# Antibody contacts on a PadR family regulator

The target is a PadR family transcriptional regulator from Cyanophyceae.

Target sequence (residues cited without a prefix): MALSHAILAAINDCPCSGYDLAKRFDGSVGFFWNATHQQIYRELTKLEEQSQLDARLVQQEHRPDKKIYTLTSKGEETLRSWIE

Starting antibody Fv (heavy chain H: and light chain L:, each numbered sequentially): VH: QVQLLESGGKLVKPGGSLRLSCAASGFTFNEAVMIWIRQAPGKGLEWISYIGMLGGNKIYADSLMGRFTISRDNAKNSLYLQMNSLRTEDTAVYYCARAKIIDLPGGDLYDSYAHWGQGTLVTVSS VL: DIVMTQSPLSLPVTPGEPASISCRSSQSLLDSAGYNELEWYLQKPGQSPQLLIYLASRRFSGVPDRFSGSGSGTDFTLKISRVEAEDAGVYYCMQNYDAHYTFGGGTKVEIK

The predicted pose of the binder on its target:
């Protein structure tokens, strides 16, 4: 299973930030990834550039805005084709 | 104030085992990636292991040949390195380091290894 | 693994003079968001390494402005505009682009 597909599946289950996603992957027994935070963040950016994810900026107190990721229709199609 | 304190370094014979500890304070431990780095006497820095915030993601340098295990106990704010089948080339000062998460413009994130411990010396000799 | 090559290996400097240290990577460290994932560290004699620069060019908090980092892709430079006695030590670059982090071999800066 590619990191990109694991990301799409996780975001499909629950839209979240890159920080929350990295923490979910690290806490999940079902994911066996040798990916650093930086590799996850890089893959999120790539999926956004490919229009498989949308990101919206959410304001934070005393911190730069954070991105919250959701699947696009293209992202859902990619995930569906992998499952099949 | 962020503090990291390694312990457990000592003289061991080749083929032996040793467990290193790193005690952390001054930050939320379960929100930080941790790494181990070593430095052989008179030599440069070598990254050896990475552990995710909750301990599920573990990455090792190929040079370790599966002999070391990183772990953490977030309830005790402690990081560990279990070293087995020790060799003379494992002689080094072992450092732990913690990632600081940096928020970048546009919502991007970056982990910077800003905080290092003082190191603990492991000597592997007959 | 990504190979990090530093030069020079040793750099004697007269106090008040500039110093420049080169770091080259065997592949690009430029990520998809446009950031170069490279850090610079100083290890003073008898001490653990301390972070100077992150993302190739950004000074860490408390680092004097005489330190500056530059470069992109595979070629990176750390400059000290006016070396002080406290700047003596070994300087390392490190990439955290790949899962297997690697350091350069180090550059020893000595005050003559």
């Amino acid at each position: 299973m590619a990191l990109s597909h694991a990301i799409l599946a996780a975001i499909n289950d629950c839209p979240c930030s890159g920080y929350d996603l990295a923490k979910r992957f690290d806490g999940s027994v079902g994911f066996f990834w040798n990916a650093t935070h930086q590799q996850i963040y890089r893959e999120l950016t790539k999926l956004e550039e490919q229009s498989q994810l949308d990101a919206r900026l959410v304001q934070q107190e005393h911190r730069p805005d954070k991105k919250i990721y959701t699947l696009t229709s293209k992202g859902e199609e990619t995930l569906r084709s992998w499952i099949e | 104030q962020v503090q990291l304190l390694e312990s457990g370094g000592k003289l061991v014979k080749p083929g032996g085992s040793l467990r290193l500890s790193c005690a952390a304070s001054g930050f939320t431990f379960n929100e930080a990636v941790m790494i181990w780095i070593r430095q052989a006497p008179g030599k440069g820095l070598e990254w050896i292991s990475y552990i995710g915030m909750l301990g599920g993601n573990k990455i090792y340098a190929d040079s370790l040949m599966g002999r070391f295990t990183i772990s953490r106990d977030n309830a005790k704010n402690s990081l560990y390195l279990q070293m087995n089948s020790l060799r003379t080339e494992d002689t080094a000062v072992y450092y732990c380091a913690r990632a600081k998460i940096i928020d970048l413009p546009g919502g991007d994130l970056y982990d910077s290894y800003a905080h290092w411990g003082q190191g603990t010396l492991v000597t592997v000799s007959s | 693994d990504i190979v990090m090559t530093q030069s020079p290996l040793s750099l004697p400097v007269t106090p008040g003079e500039p110093a420049s240290i080169s770091c080259r990577s065997s592949q690009s460290l430029l990520d998809s968001a446009g950031y170069n994932e490279l850090e610079w560290y100083l290890q003073k004699p008898g001490q653990s390494p301390q972070l100077l620069i992150y993302l190739a060019s950004r000074r860490f908090s408390g680092v004097p402005d005489r330190f500056s980092g530059s470069g992109s892709g595979t070629d990176f430079t750390l400059k000290i505009s006016r070396v002080e006695a406290e700047d003596a030590g070994v300087y390392y670059c490190m990439q955290n682009y790949d899962a297997h982090y690697t350091f350069g071999g180090g550059t020893k800066v000595e005050i003559k």

All structures and effects on binding described here are computed predictions, not measurements.

## The heavy-chain loops

The first step changes H:Glu31 to Ile and H:Met53 to Asp. The glutamate grazes Tyr19 and Lys23; the methionine rests against both and His37. The modelled interface deteriorates. H:Ile31 stays peripheral, while H:Asp53 pairs with Lys23 but lies near Asp26, where repulsion may outweigh the new salt bridge.

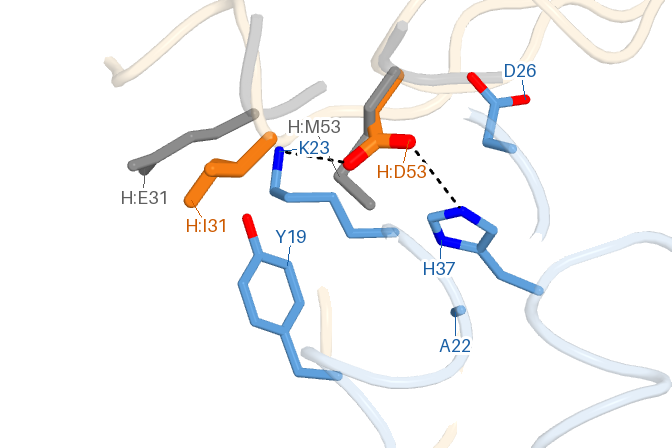
H:Glu31 to Ile and H:Met53 to Asp near Tyr19, Lys23 and Asp26, with old side chains gray, new ones orange and target residues blue. In every panel, a dashed line is a polar contact in that particular model; the text goes by what most predictions agree on, which may be fewer bonds.

Again from the starting design, we change H:Phe29 to Asp and H:Val33 to Pro. Only the valine has a steady target contact, with His37. Predicted affinity is higher, and this becomes the template, the design on which further steps build. Proline keeps that contact, H:Asp29 makes none, and H:Asn30 now meets Tyr19, suggesting that either replacement adjusts the loop's shape.

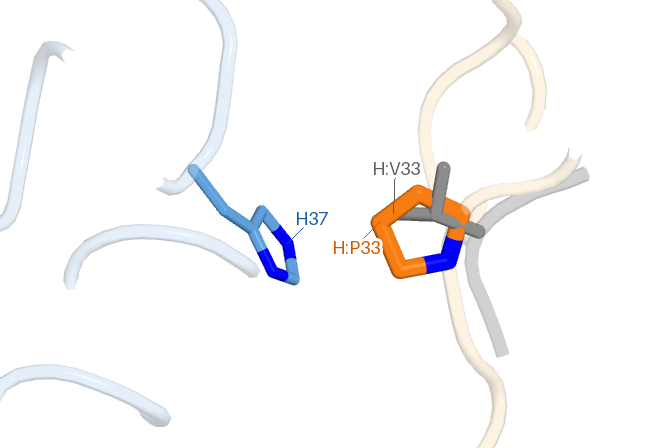
H:Val33 to Pro beside His37.

Next come H:Asp103 to Tyr and H:Gly106 to Glu. The aspartate salt-bridges Arg63 and touches Pro64; the glycine skims Leu57, Asp65 and Lys67. The pair outperforms the template in silico and is kept. H:Tyr103 spreads across Gln60, Arg63, Pro64 and Lys66, while H:Glu106 remains marginal. Broader packing may help, although the two replacements are not separated.

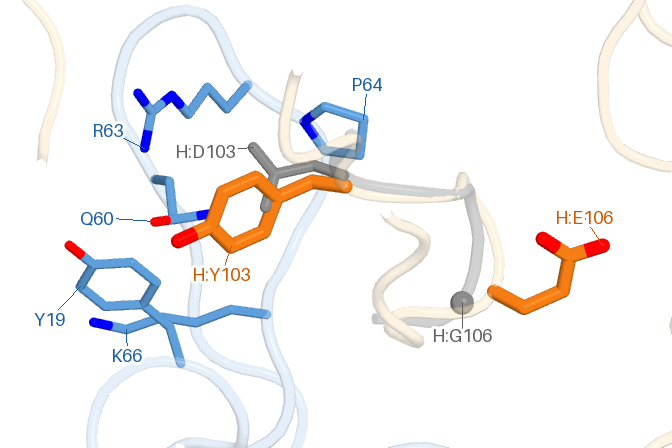
H:Asp103 to Tyr and H:Gly106 to Glu, with Gln60, Arg63, Pro64 and Lys66.

H:Pro33 to Tyr and H:Met53 to Arg alter two residues lying against His37. Predicted affinity is much lower. The tyrosine still meets His37, but the arginine keeps only Tyr19, losing Lys23 and His37. Added bulk, or a positive charge near Lys23, may disturb the fit.

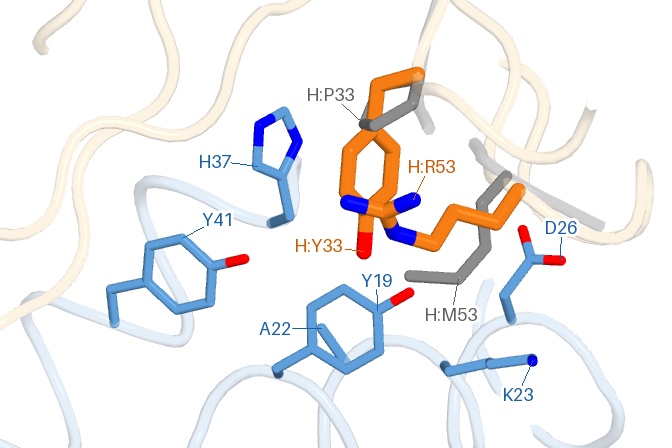
H:Pro33 to Tyr and H:Met53 to Arg around Tyr19, Lys23 and His37.

We now combine H:Tyr103 to Trp, on the Pro64 patch, with L:Tyr97 to Met, which holds Arg42 through packing and a backbone hydrogen bond. The variant underperforms in silico. Tryptophan retains the patch and adds Tyr19, whereas methionine lets go of Arg42. Either could be responsible; extra contact alone guarantees no gain.

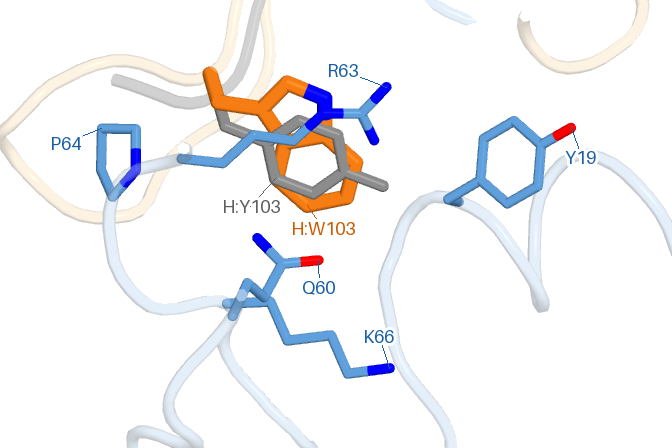
H:Tyr103 to Trp among Tyr19, Gln60, Arg63, Pro64 and Lys66.

H:Gly107 to Thr adds a side chain where the loop brushes Leu57 and Asp65 through Lys67. The modelled interface deteriorates sharply. Threonine presses against Leu57 and Asp65, but contacts with Tyr19, Asp26 and Gln60 disappear elsewhere. The loop probably needs glycine's small size or backbone freedom.

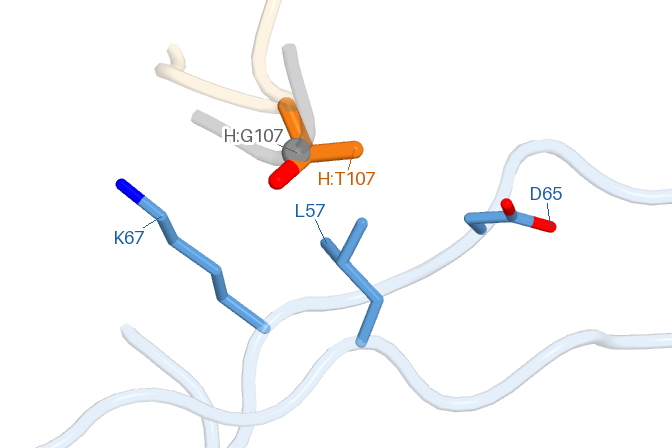
H:Gly107 to Thr near Leu57, Asp65 and Lys67.

## Around Asp26, Thr36 and Arg42

The next step makes H:Gly56 to Arg and L:Ser32 to Arg. The glycine's backbone hydrogen-bonds to Asp26; the serine lightly contacts Thr45, Lys46 and Glu49. Predicted affinity is lower. H:Arg56 keeps the backbone bond and L:Arg32 gains a salt bridge to Glu49, so the contacts do not explain the decline.

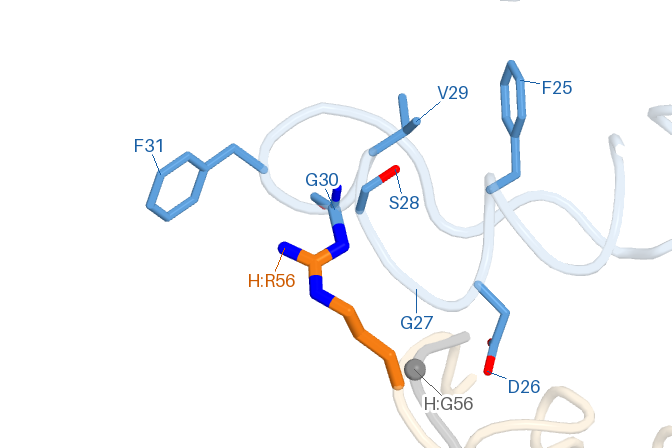
H:Gly56 to Arg beside Asp26 and Gly27.

H:Tyr50 to Glu and L:Tyr97 to Asp remove two rings. The first covers Thr36 and hydrogen-bonds to the His37 backbone; the second holds Arg42. Predicted affinity is about unchanged, and the template stays. Both acids make little contact, but new links may compensate: H:Asp108 bonds to Thr45 and L:Asp31 salt-bridges Arg42.

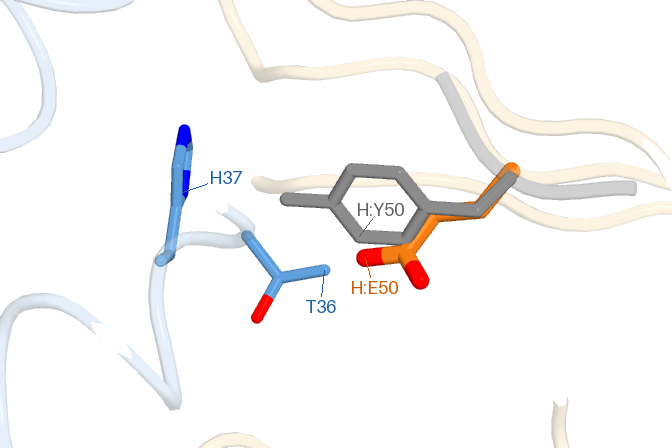
H:Tyr50 to Glu beside Thr36 and His37.

H:Tyr103 to Asp restores the original residue at the Pro64 patch, while L:Glu37 to Phe replaces a polar partner of Gln38 and Arg42. The design performs comparably in silico and is not adopted. Aspartate trades broad packing for the Arg63 salt bridge, and phenylalanine lies against Gln38 and Arg42. The replacements may both be neutral, or may cancel.

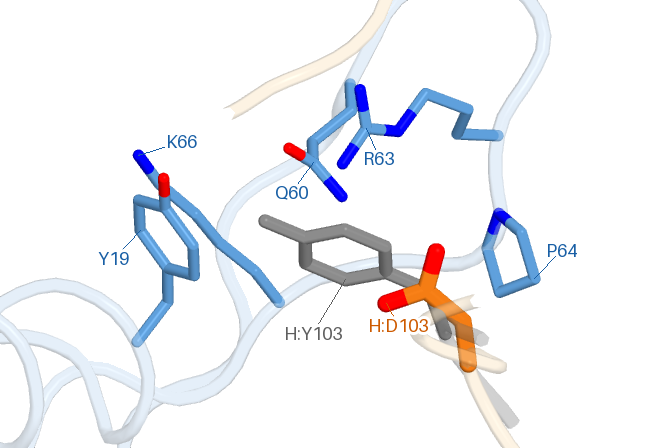
H:Tyr103 to Asp near Arg63 and Pro64.

H:Tyr50 to Phe deletes the hydroxyl that reaches His37, and H:Gly55 to Arg changes a residue whose backbone bonds to Asp26. The modelled interface deteriorates. Phenylalanine still covers Thr36, but both hydrogen bonds go, and neighbouring backbone bonds to Asp26 rearrange. Either disturbance could account for the result.

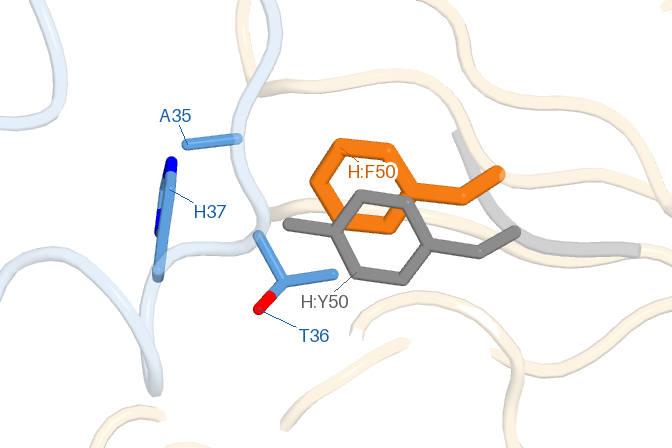
H:Tyr50 to Phe near Ala35, Thr36 and His37.

On its own, H:Tyr50 to Val shortens the side chain spanning Thr36 and His37. It underperforms in silico. Valine makes no lasting target contact, suggesting that tyrosine's reach matters unless its loss is offset, as it may be in the earlier glutamate variant.

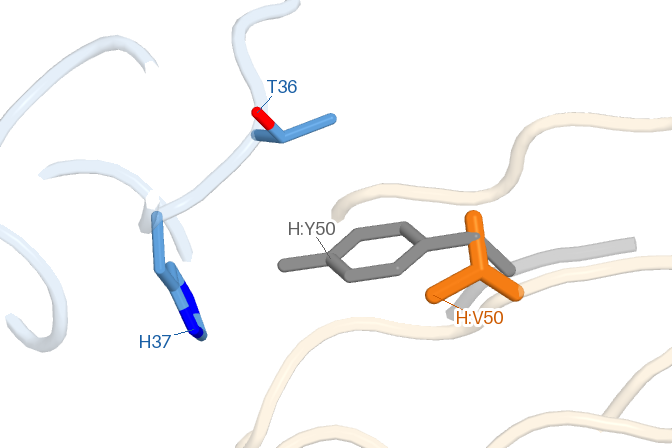
H:Tyr50 to Val beside Thr36 and His37.

## Along the Gln38 helix

H:Asp111 to Gln replaces a residue that touches and hydrogen-bonds to Tyr41 while its backbone bonds to Gln38. Predicted affinity is lower. Glutamine retains the backbone bond but leaves Tyr41 for Gln38, and H:Tyr103 loses Gln60 and Arg63. The shorter, charged aspartate may seat this loop better.

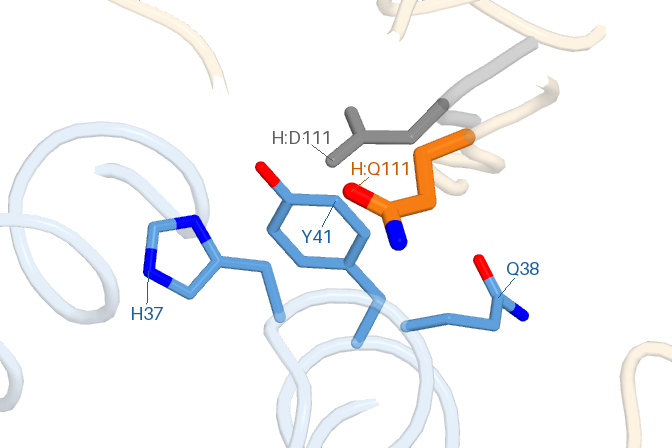
H:Asp111 to Gln among His37, Gln38 and Tyr41.

L:Glu37 to Gly removes the side chain that hydrogen-bonds to Gln38 and salt-bridges Arg42. The modelled interface improves, and the replacement joins the template. Glycine hardly reaches the target, but Arg42 now pairs with L:Asp31 and bonds to the L:Asn96 backbone. The vacated space plausibly lets Arg42 settle among better-placed partners.

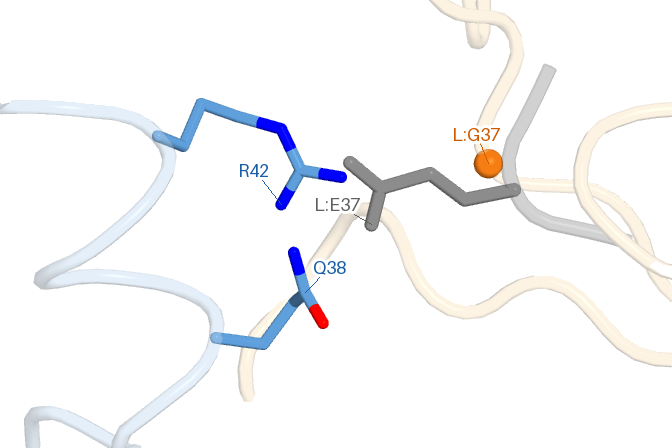
L:Glu37 to Gly near Gln38 and Arg42.

H:Gly55 to Thr revisits a backbone partner of Asp26, alongside L:Ser32 to Asn at the fringe of Lys46 and Glu49. This combination underperforms in silico. Asparagine stays peripheral, while threonine loses contact and H:Leu54 and H:Gly56 lose their backbone bonds to Asp26. Distortion of this turn is the likelier cause, though it is not isolated.

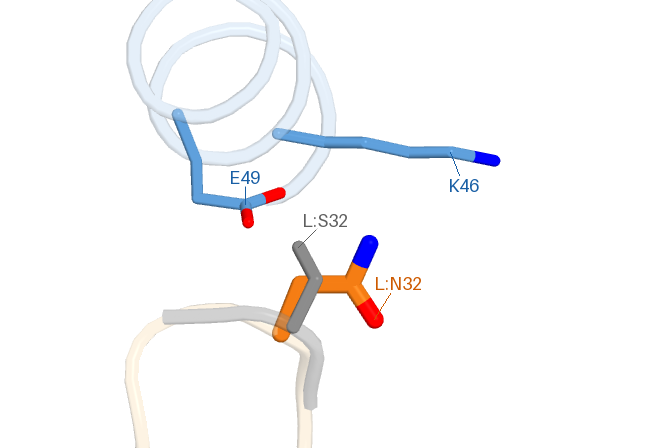
L:Ser32 to Asn near Lys46 and Glu49.

We then change H:Leu109 to Asp and H:Tyr110 to Met. The leucine nestles against Gly18, Tyr19 and Tyr41, and the tyrosine against Gln38. Predicted affinity is far lower. Aspartate keeps only Tyr41, and methionine merely grazes the helix. Placing a charge between aromatic rings is probably costly, and losing the tyrosine may add to that.

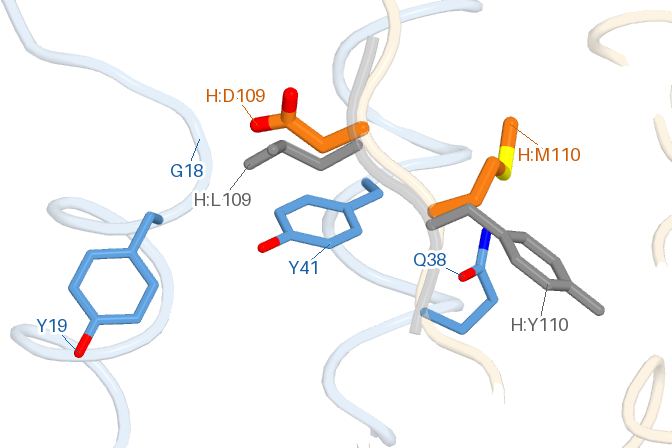
H:Leu109 to Asp and H:Tyr110 to Met, with Gly18, Tyr19, Gln38 and Tyr41.

## The whole interface

The best design carries H:Phe29 to Asp, H:Val33 to Pro, H:Asp103 to Tyr, H:Gly106 to Glu and L:Glu37 to Gly. It far outperforms the start in silico, and its interface is predicted with confidence.

Final sequence: VH: QVQLLESGGKLVKPGGSLRLSCAASGFTDNEAPMIWIRQAPGKGLEWISYIGMLGGNKIYADSLMGRFTISRDNAKNSLYLQMNSLRTEDTAVYYCARAKIIYLPEGDLYDSYAHWGQGTLVTVSS VL: DIVMTQSPLSLPVTPGEPASISCRSSQSLLDSAGYNGLEWYLQKPGQSPQLLIYLASRRFSGVPDRFSGSGSGTDFTLKISRVEAEDAGVYYCMQNYDAHYTFGGGTKVEIK

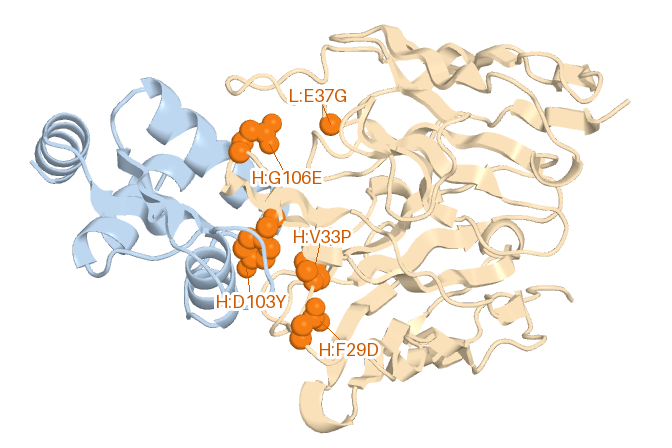
The final complex, with the target pale blue, the binder pale orange and side chains that differ from the start as orange spheres.

The predictions favor nonpolar side chains around Tyr19, His37 and Tyr41, supplied by H:Pro33, H:Met53 and H:Leu109. They also favor H:Tyr50 over Thr36, a short acid at H:111, and room at L:37 for Arg42 to meet L:Asp31. H:Tyr110 against Gln38 and H:Tyr103 on the Pro64 patch fit well, though the evidence for these, as for the nonpolar trio, comes only from paired replacements.

The predictions argue against charges at H:53 and H:109, and against enlarging H:Gly107 or the glycines at H:55 and H:56, whose backbones hold Asp26. On this target, preserving loop shape appears to matter more than adding contacts.